The binder covered a surface of strands and loops on a NUDIX hydrolase from Alphaproteobacteria, where exposed leucines and prolines lay among charged side chains. Its three-stranded sheet rested on this patch, and its second helix ran along the target's N-terminal stretch.

Target sequence: MRPFGLIDALKGAIGPGLSRPAELQVGALCWREKSGRREYLLVNTLNTRRWIVPKGWPMKGRSLAEAASIEAWEEAGVRGRLGEQPIGSYVYDKLTDTGLPVRCEVQVFPIEVSELADSYPEKRRRDRRWVTREEAMKLLGEPDLKRLIATV

Starting minibinder, 84 residues: GPPHVQRGYFTIDLTDVSLAQAEAGRRALRRAFGDDVVAAAVWRRGPRRYRILLLLDIEASDEAFAAEHERKYQRALRIVARAL

Computed backbone of the complex, before any changes:
Amino acid sequence: MRPFGLIDALKGAIGPGLSRPAELQVGALCWREKSGRREYLLVNTLNTRRWIVPKGWPMKGRSLAEAASIEAWEEAGVRGRLGEQPIGSYVYDKLTDTGLPVRCEVQVFPIEVSELADSYPEKRRRDRRWVTREEAMKLLGEPDLKRLIATV
Amino acid sequence: GPPHVQRGYFTIDLTDVSLAQAEAGRRALRRAFGDDVVAAAVWRRGPRRYRILLLLDIEASDEAFAAEHERKYQRALRIVARAL
């Protein structure tokens, strides 16, 4: 038996004022090079029209990266080369029907976009938009997601 | 409310270990929790630094979920420690 190193499995997973453990989502940072500039694909929500990255819940039977790729397809019509390791994560508080926030951590996987389809499942529910890093800093609302985009 | 299946999310950060040791921990978690495992992954955080990510199906009421999550976490820590 040997001692293990520092284990702090809940350190960033529980936010202020929350009594429940954080929930896990997966997201996709869909990117392309255009005219020497890196651009990222954002989608919006239908109700609040906030700009975010494609994201959703993990799927049993699929890797976390695969789940992120499926969400990018369904929400934005993205196909491309999927990275199997996340490039980072961000947290946000999701309001429940009871008004209590639930902390969600989104693990973000990179997709180098090779095709942006014209027909895809959520086309009628969401807009999609290519943005530069600078535009993303202005459009995104989640601080940790802004920080993640700034480093890539 | 009544018990139902909810997703429990866990991370275990490991320092001063090899990839093989982190993978042994991941495999031990998958064996121990069996069909309740939704996802188990090892991600590199730096030289000799890894994160084990574990997502479990947990049957609990909303009121009991935090306690059940903590019990599963403590079990996961023991499993990983033993596998290193």
């Amino acid at each position: 038996m040997r001692p293990f190193g520092l284990i702090d499995a809940l350190k960033g997973a529980i936010g202020p004022g929350l009594s429940r453990p954080a929930e896990l989502q997966v997201g996709a940072l869909c990117w392309r090079e255009k005219s020497g500039r890196r651009e990222y694909l954002l989608v919006n929500t239908l109700n609040t029209r906030r700009w975010i990255v494609p994201k959703g819940w993990p799927m049993k039977g699929r890797s976390l990266a695969e789940a992120a790729s499926i969400e990018a397809w369904e929400e934005a019509g993205v196909r491309g080369r999927l990275g199997e390791q996340p490039i980072g994560s961000y947290v946000y508080d999701k309001l429940t029907d009871t008004g209590l926030p639930v902390r969600c951590e989104v693990q973000v996987f990179p997709i180098e976009v090779s095709e942006l389809a014209d027909s895809y499942p959520e086309k009628r529910r969401r807009d999609r938009r290519w943005v530069t890093r600078e535009e993303a800093m202005k459009l995104l609302g989640e601080p940790d997601l802004k920080r993640l985009i700034a480093t890539v | 409310g009544p018990p139902h299946v909810q997703r429990g999310y866990f991370t275990i950060d490991l320092t001063d270990v090899s990839l093989a040791q982190a993978e042994a921990g991941r495999r031990a978690l998958r064996r121990a929790f069996g069909d309740d495992v939704v996802a188990a992954a090892v991600w590199r955080r730096g030289p000799r630094r890894y994160r084990i990510l574990l997502l479990l199906d947990i049957e609990a009421s909303d009121e009991a979920f935090a306690a059940e999550h903590e019990r599963k976490y403590q079990r996961a820590l023991r499993i990983v420690a033993r596998a290193l």

All structures and binding outcomes described here were computed, not measured.

## Candidate 1: position 7

The swap p.Arg7Pro removed a first-strand arginine that hydrogen-bonded to the backbone of target Pro58. Computed against the starting design, it was strongly negative for binding. Proline made no steady target contact and, lacking a backbone NH, may also have distorted the strand.

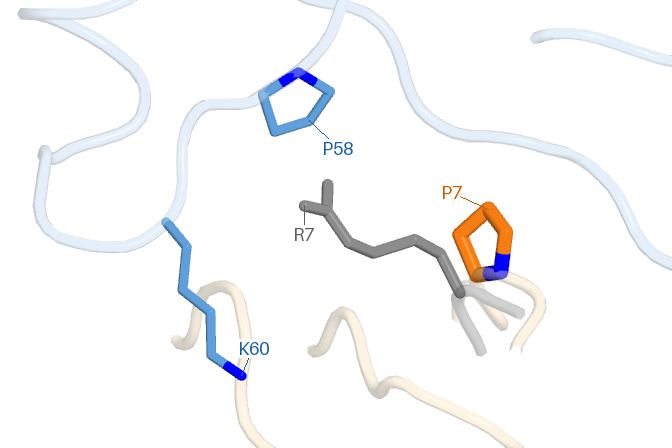
The p.Arg7Pro swap, with the old side chain gray, the new one orange, and target Pro58 and Lys60 blue. Dashes in these pictures mark polar contacts in a single prediction; a bond that most other predictions lack is treated as absent in the text.

## Candidate 2: positions 7 and 39

In p.Arg7Lys + p.Ala39Leu, the same arginine changed along with a second-strand alanine resting on target Leu64. The predicted effect on affinity was detrimental. Leu39 still met Leu64, but Lys7 lost the backbone bond, and binder Asp35, Val38 and Asp57 all let go of target Lys60. Either lysine's shorter reach or leucine's bulk could have been responsible.

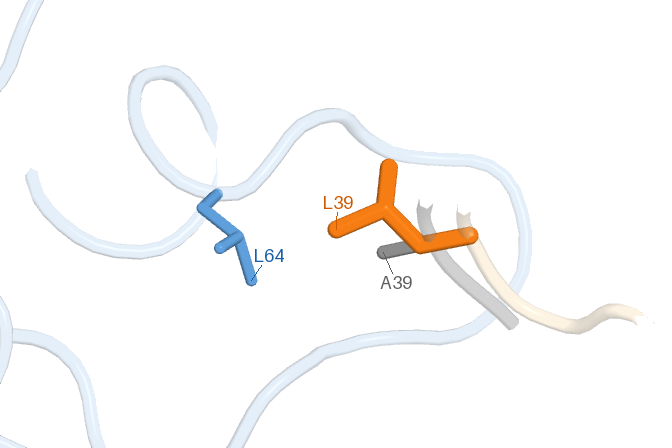
The p.Ala39Leu swap beside target Leu64.

## Candidate 3: positions 16 and 57

The pair p.Asp16Asn + p.Asp57Glu altered a loop aspartate with no steady target contact and a third-strand aspartate salt-bridged to target Lys60. Once both were made, the modelled interaction was strengthened, and this became the current lead. Glu57 kept the bridge and also packed against Lys60, plausibly through its extra methylene, while Asn16 grazed target Phe4. The binder shifted and lost some other contacts, and neither swap could be credited alone.

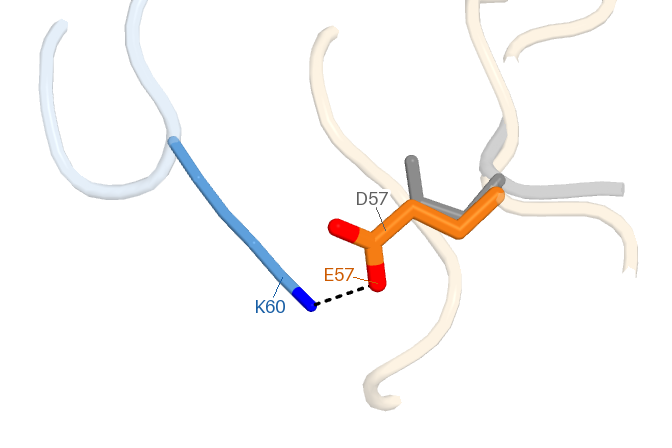
The p.Asp57Glu swap beside target Lys60.

## Candidate 4: position 9

The swap p.Tyr9Arg replaced a first-strand tyrosine that lay on target Ala22, Glu23, Leu24 and Glu105 and hydrogen-bonded to the last. Computed against the current lead, it was flat for binding and was not kept. In a shifted pose, Arg9 salt-bridged to Glu105 and bonded to the Ala22 backbone, perhaps offsetting the lost ring packing.

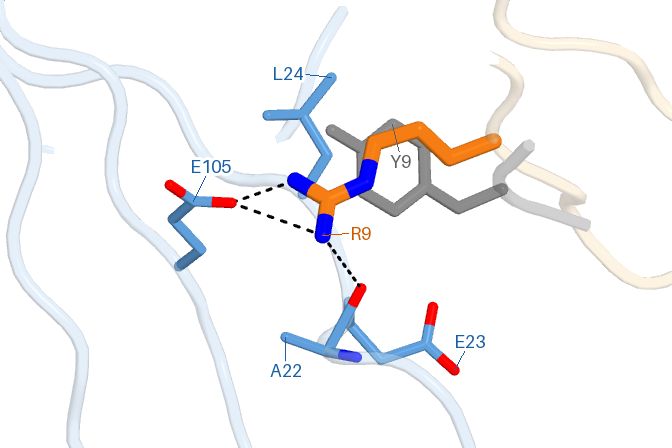
The p.Tyr9Arg swap among target Ala22, Glu23, Leu24 and Glu105.

## Candidate 5: positions 9 and 84

In p.Tyr9Leu + p.Leu84Tyr, that tyrosine changed together with the binder's terminal leucine, which touched target Pro3. The expected effect on affinity was severely detrimental. The pose moved, and Leu9 packed along target Pro21 through Leu24 without bonding to Glu105, while Tyr84 found no steady partner. Either loss may have mattered.

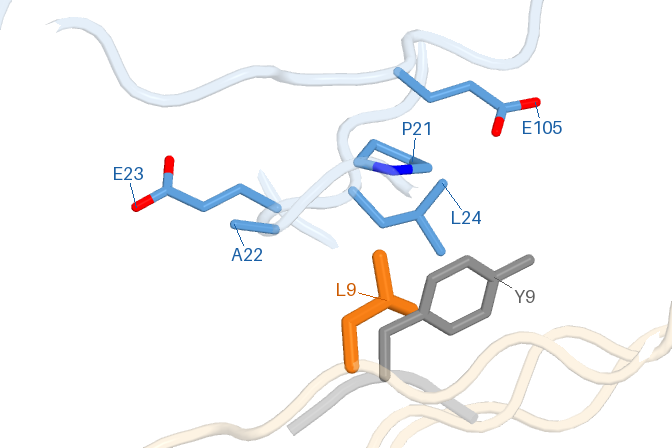
The p.Tyr9Leu swap with target Pro21 through Leu24 and Glu105.

## Candidate 6: positions 9 and 14

The pair p.Tyr9Lys + p.Leu14Tyr replaced the tyrosine bonded to target Glu105 and a first-strand leucine lying on target Leu6. With both made, the predicted interaction was badly undermined. The binder could not be placed reliably, so no contacts were available to explain why.

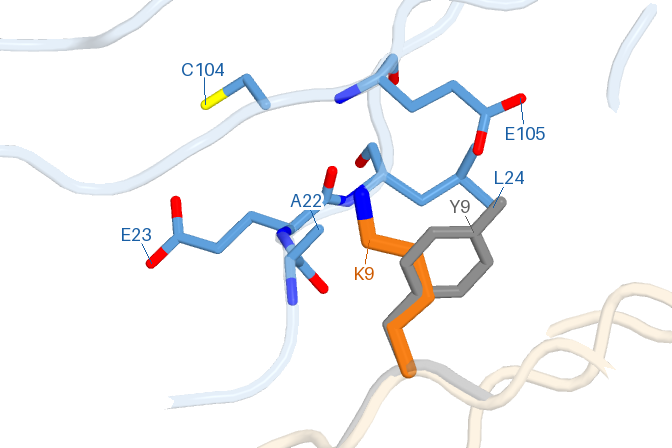
The p.Tyr9Lys swap overlaid on the current lead's pose, near target Ala22 through Leu24, Cys104 and Glu105.

## Candidate 7: position 65

The swap p.Phe65Leu shrank a second-helix residue that only brushed target Arg20. Computed binding was level with the current lead, which stayed. The pose shifted and Leu65 made no steady contact, suggesting that the ring had contributed little.

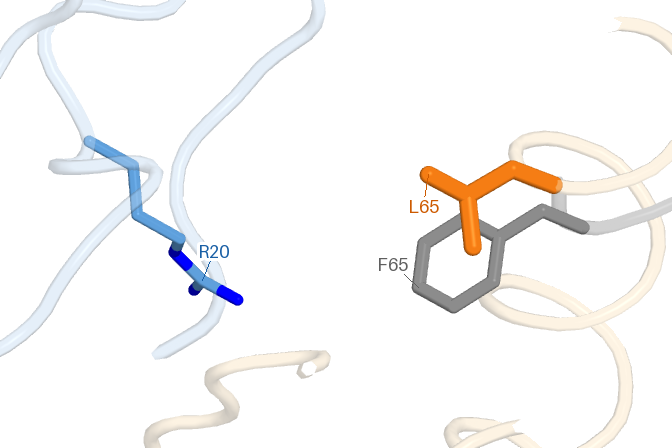
The p.Phe65Leu swap near target Arg20.

## Candidate 8: positions 20 and 65

In p.Ala20Glu + p.Phe65Tyr, a first-helix alanine without steady target contact changed alongside that phenylalanine. No real effect on affinity was expected, and neither swap was kept. Binder Glu20 stayed unengaged, while Tyr65 settled on target Arg20 and Pro21 in a shifted pose. The added packing brought no evident reward.

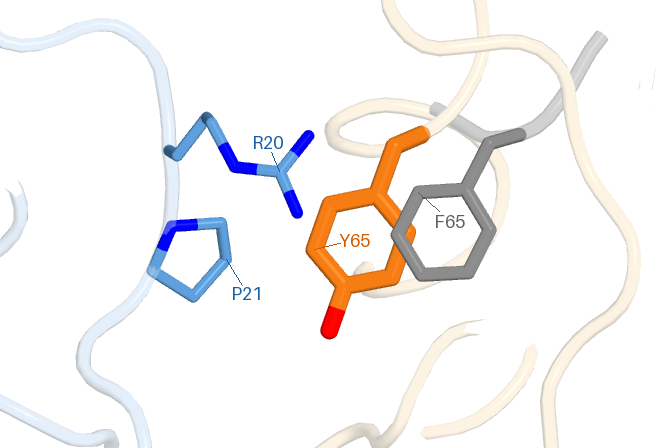
The p.Phe65Tyr swap beside target Arg20 and Pro21.

## Candidate 9: positions 35 and 65

The pair p.Asp35Trp + p.Phe65Tyr combined the same helix swap with one at a loop residue whose backbone bonded to target Lys60. Once they were made, the modelled interaction was preserved as in the current lead, which was retained. Although the pose moved, Tyr65 again met target Arg20 and Pro21, and Trp35 kept the bond, presumably because it needed no particular side chain.

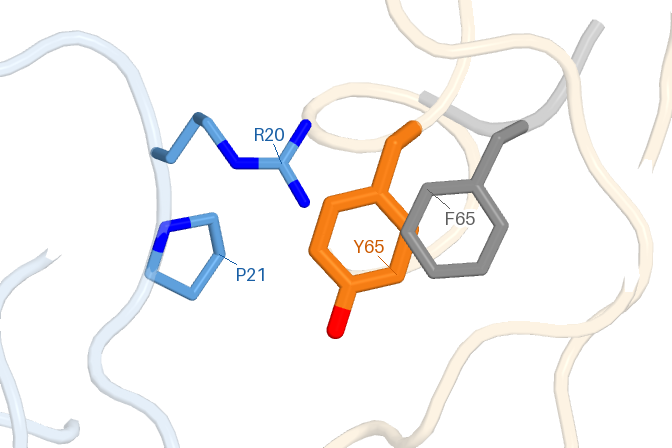
Target Arg20 and Pro21 with this candidate's p.Phe65Tyr swap.

## Candidate 10: positions 9 and 81

In p.Tyr9Leu + p.Ala81Asn, the tyrosine bonded to target Glu105 changed with a second-helix alanine that grazed target Pro3 and Leu6. Computed against the current lead, the pair was strongly negative for binding. The binder shifted, Asn81 touched target Arg2, and Leu9 again packed without a hydrogen bond. The repeated result cast suspicion on leucine's lack of a polar group, though that swap was never tested alone.

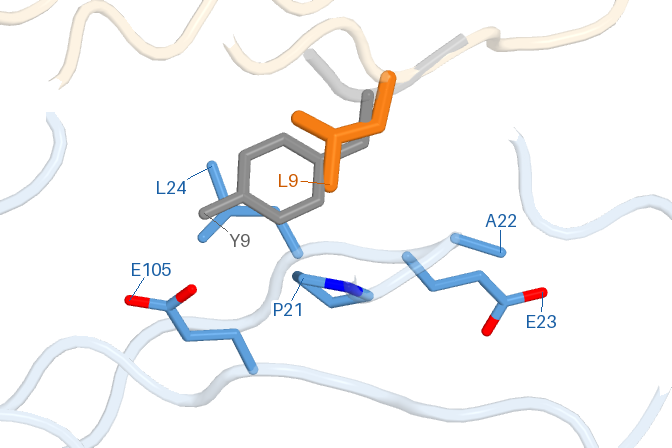
Target Pro21 through Leu24 and Glu105 around the p.Tyr9Leu swap.

## Candidate 11: positions 41 and 73

The pair p.Ala41Arg + p.Tyr73Phe altered two light contacts: a second-strand alanine by target Leu64, and a second-helix tyrosine by target Leu10, Ala13 and Ile14. The predicted effect on affinity was severely detrimental. No dependable pose emerged. A long, charged arginine might have suited Leu64 poorly, but the lost hydroxyl could not be ruled out.

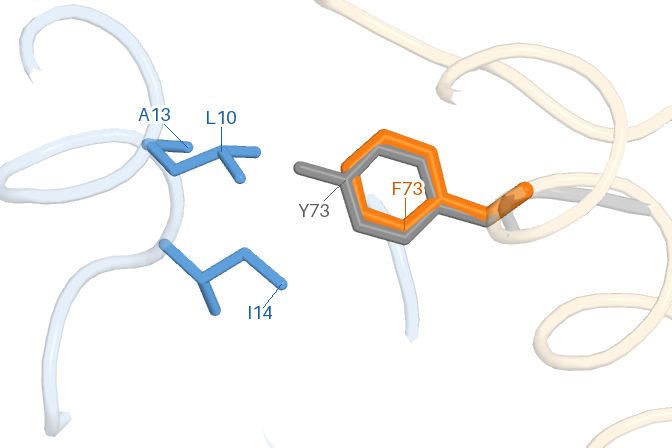
The p.Tyr73Phe swap overlaid on the current lead's pose, near target Leu10, Ala13 and Ile14.

## Candidate 12: position 9

The swap p.Tyr9His put a smaller ring where tyrosine had met target Ala22 through Leu24 and Glu105. Once it was made, the predicted interaction was greatly strengthened, and this became the current lead. His9 hydrogen-bonded to both Glu105 and the Ala22 backbone while packing against Ala22 and Leu24. It apparently combined arginine's two polar links with some of tyrosine's packing. As the pose adjusted, binder Gln6 bonded to target Arg20, the binder's Arg44 backbone bonded to target Gln85, and binder Leu53 met target Leu24.

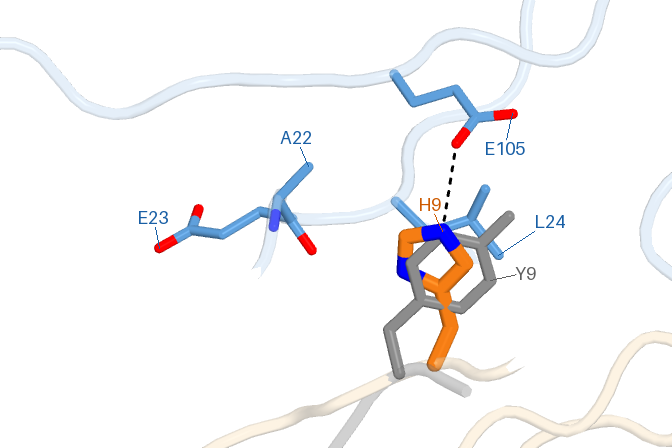
The p.Tyr9His swap among target Ala22, Glu23, Leu24 and Glu105.

## Candidate 13: positions 55 and 81

In p.Leu55Trp + p.Ala81Trp, tryptophans replaced a third-strand leucine seated on target Leu24 and Pro58 and an alanine that now lacked steady contact. Computed against the current lead, they were strongly negative for binding. The complex could not be modelled with confidence, so crowding at position 55 remained only a guess.

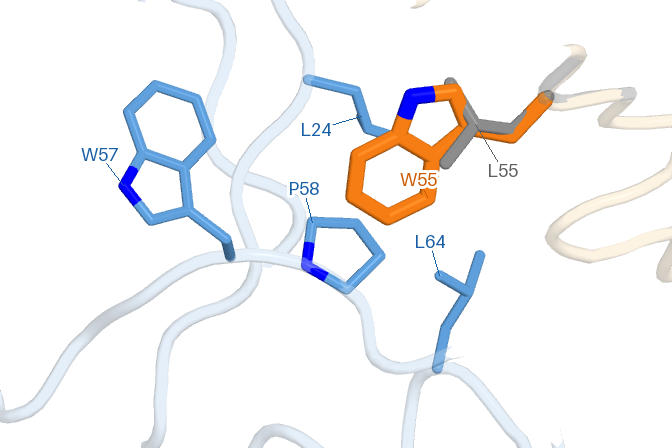
The p.Leu55Trp swap overlaid on the current lead's pose, near target Leu24, Trp57, Pro58 and Leu64.

## Candidate 14: position 55

The swap p.Leu55Asn exchanged that leucine for a polar residue of similar size. The expected effect on affinity was severely detrimental. Asn55 held target Leu24 but lost Pro58. Binder His9 also lost its bond to target Ala22, and binder Trp43 left target Gln85 and Phe109. Despite some new packing elsewhere, an amide probably fitted this nonpolar patch poorly.

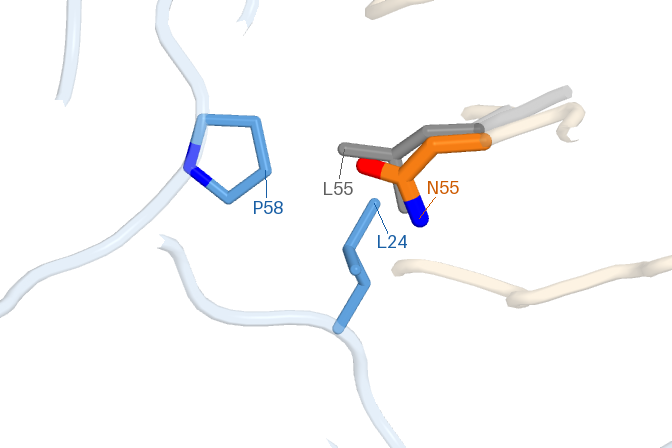
The p.Leu55Asn swap beside target Leu24 and Pro58.

## Candidate 15: positions 44 and 66

The pair p.Arg44Gln + p.Ala66Asn changed a second-strand residue whose backbone bonded to target Gln85 and a second-helix alanine lying on target Leu18. With both made, the modelled interaction was essentially preserved, and the current lead stood. Gln44 kept the backbone bond, while Asn66 traded packing for a bond to the backbone of target Ser19, perhaps an even exchange.

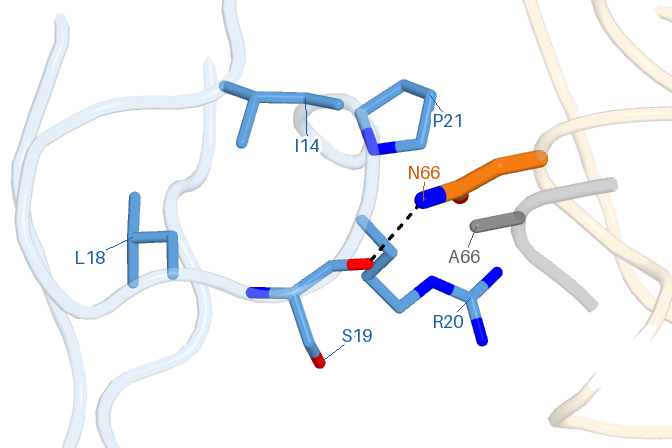
The p.Ala66Asn swap near target Ile14 and Leu18 through Pro21.

## Candidate 16: position 55

The swap p.Leu55Ser put a small polar residue where leucine had covered target Leu24 and Pro58. Computed against the current lead, it was strongly negative for binding. Ser55 scarcely reached Leu24. In the shifted pose, binder His9 lost its bond to target Glu105, and binder Trp43 again left target Gln85 and Phe109. Leucine's nonpolar bulk seemed to steady these other contacts.

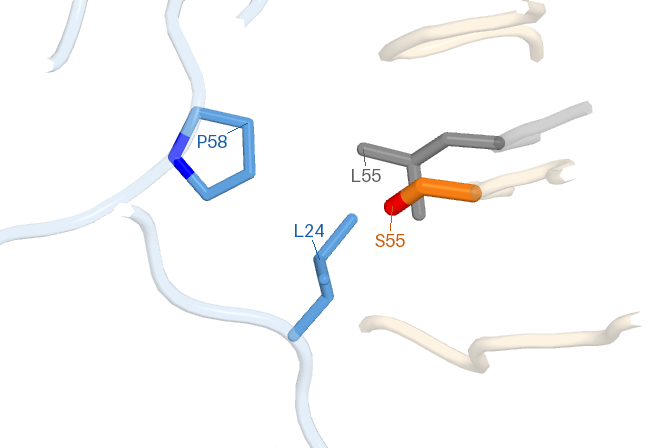
The p.Leu55Ser swap beside target Leu24 and Pro58.

## Candidate 17: positions 73 and 77

In p.Tyr73Lys + p.Leu77Ile, two second-helix residues changed: a tyrosine that brushed target Leu10 and Lys11, and a leucine without steady contact. The predicted effect on affinity was beneficial, and both were kept. Lys73 only grazed target Ala9 and Leu10, and Ile77 target Leu6, which hardly explained the gain. It may have been indirect, since binder Thr15 formed a backbone pairing with target Gly5, and binder His9 moved its packing from target Ala22 to Glu105.

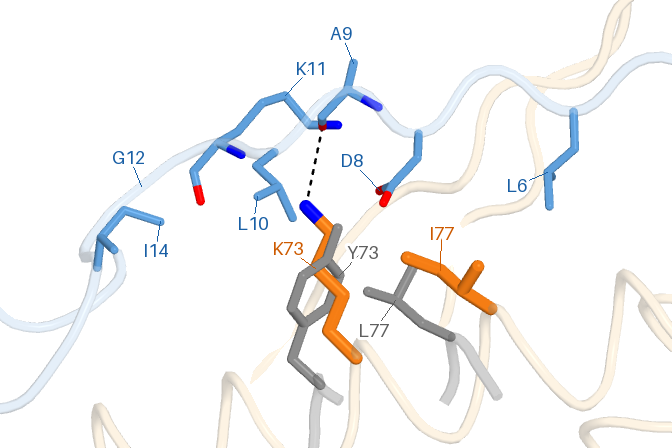
The p.Tyr73Lys + p.Leu77Ile swaps near target Leu6, Asp8 through Gly12, and Ile14.

## What the target favored

Candidate 17 was the best overall and ranked far above the start in predicted binding. It carried p.Tyr9His + p.Asp16Asn + p.Asp57Glu + p.Tyr73Lys + p.Leu77Ile.

Final sequence: GPPHVQRGHFTIDLTNVSLAQAEAGRRALRRAFGDDVVAAAVWRRGPRRYRILLLLEIEASDEAFAAEHERKKQRAIRIVARAL

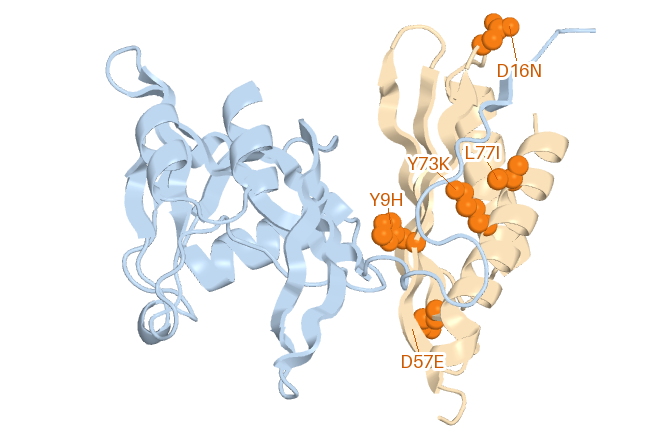
The final complex, with the target pale blue, the binder pale orange, and side chains that differ from the start as orange spheres.

The predictions favored an interface carried by the binder's sheet. Position 9 did best with histidine, a compact ring able to bond to target Glu105 and the Ala22 backbone while resting on Leu24. Position 55 favored a medium nonpolar side chain, leucine, against target Leu24 and Pro58. Arg7 at the backbone of target Pro58 and an acid at position 57 facing target Lys60 supplied polar links. Binder Trp43, never varied, lay across target Leu64, Gln85, Pro86, Gln107 and Phe109, while binder Asp13 and Thr15 paired backbones with target Ile7 and Gly5.

The predictions argued against proline at binder position 7 and small polar residues at 55. Leucine or lysine at 9, tryptophan at 55, arginine at 41, lysine at 7 and leucine at 39 were also suspect, though seen only in paired swaps. Binder positions 20, 35, 44, 65 and 66 accepted the swaps tried with little predicted change.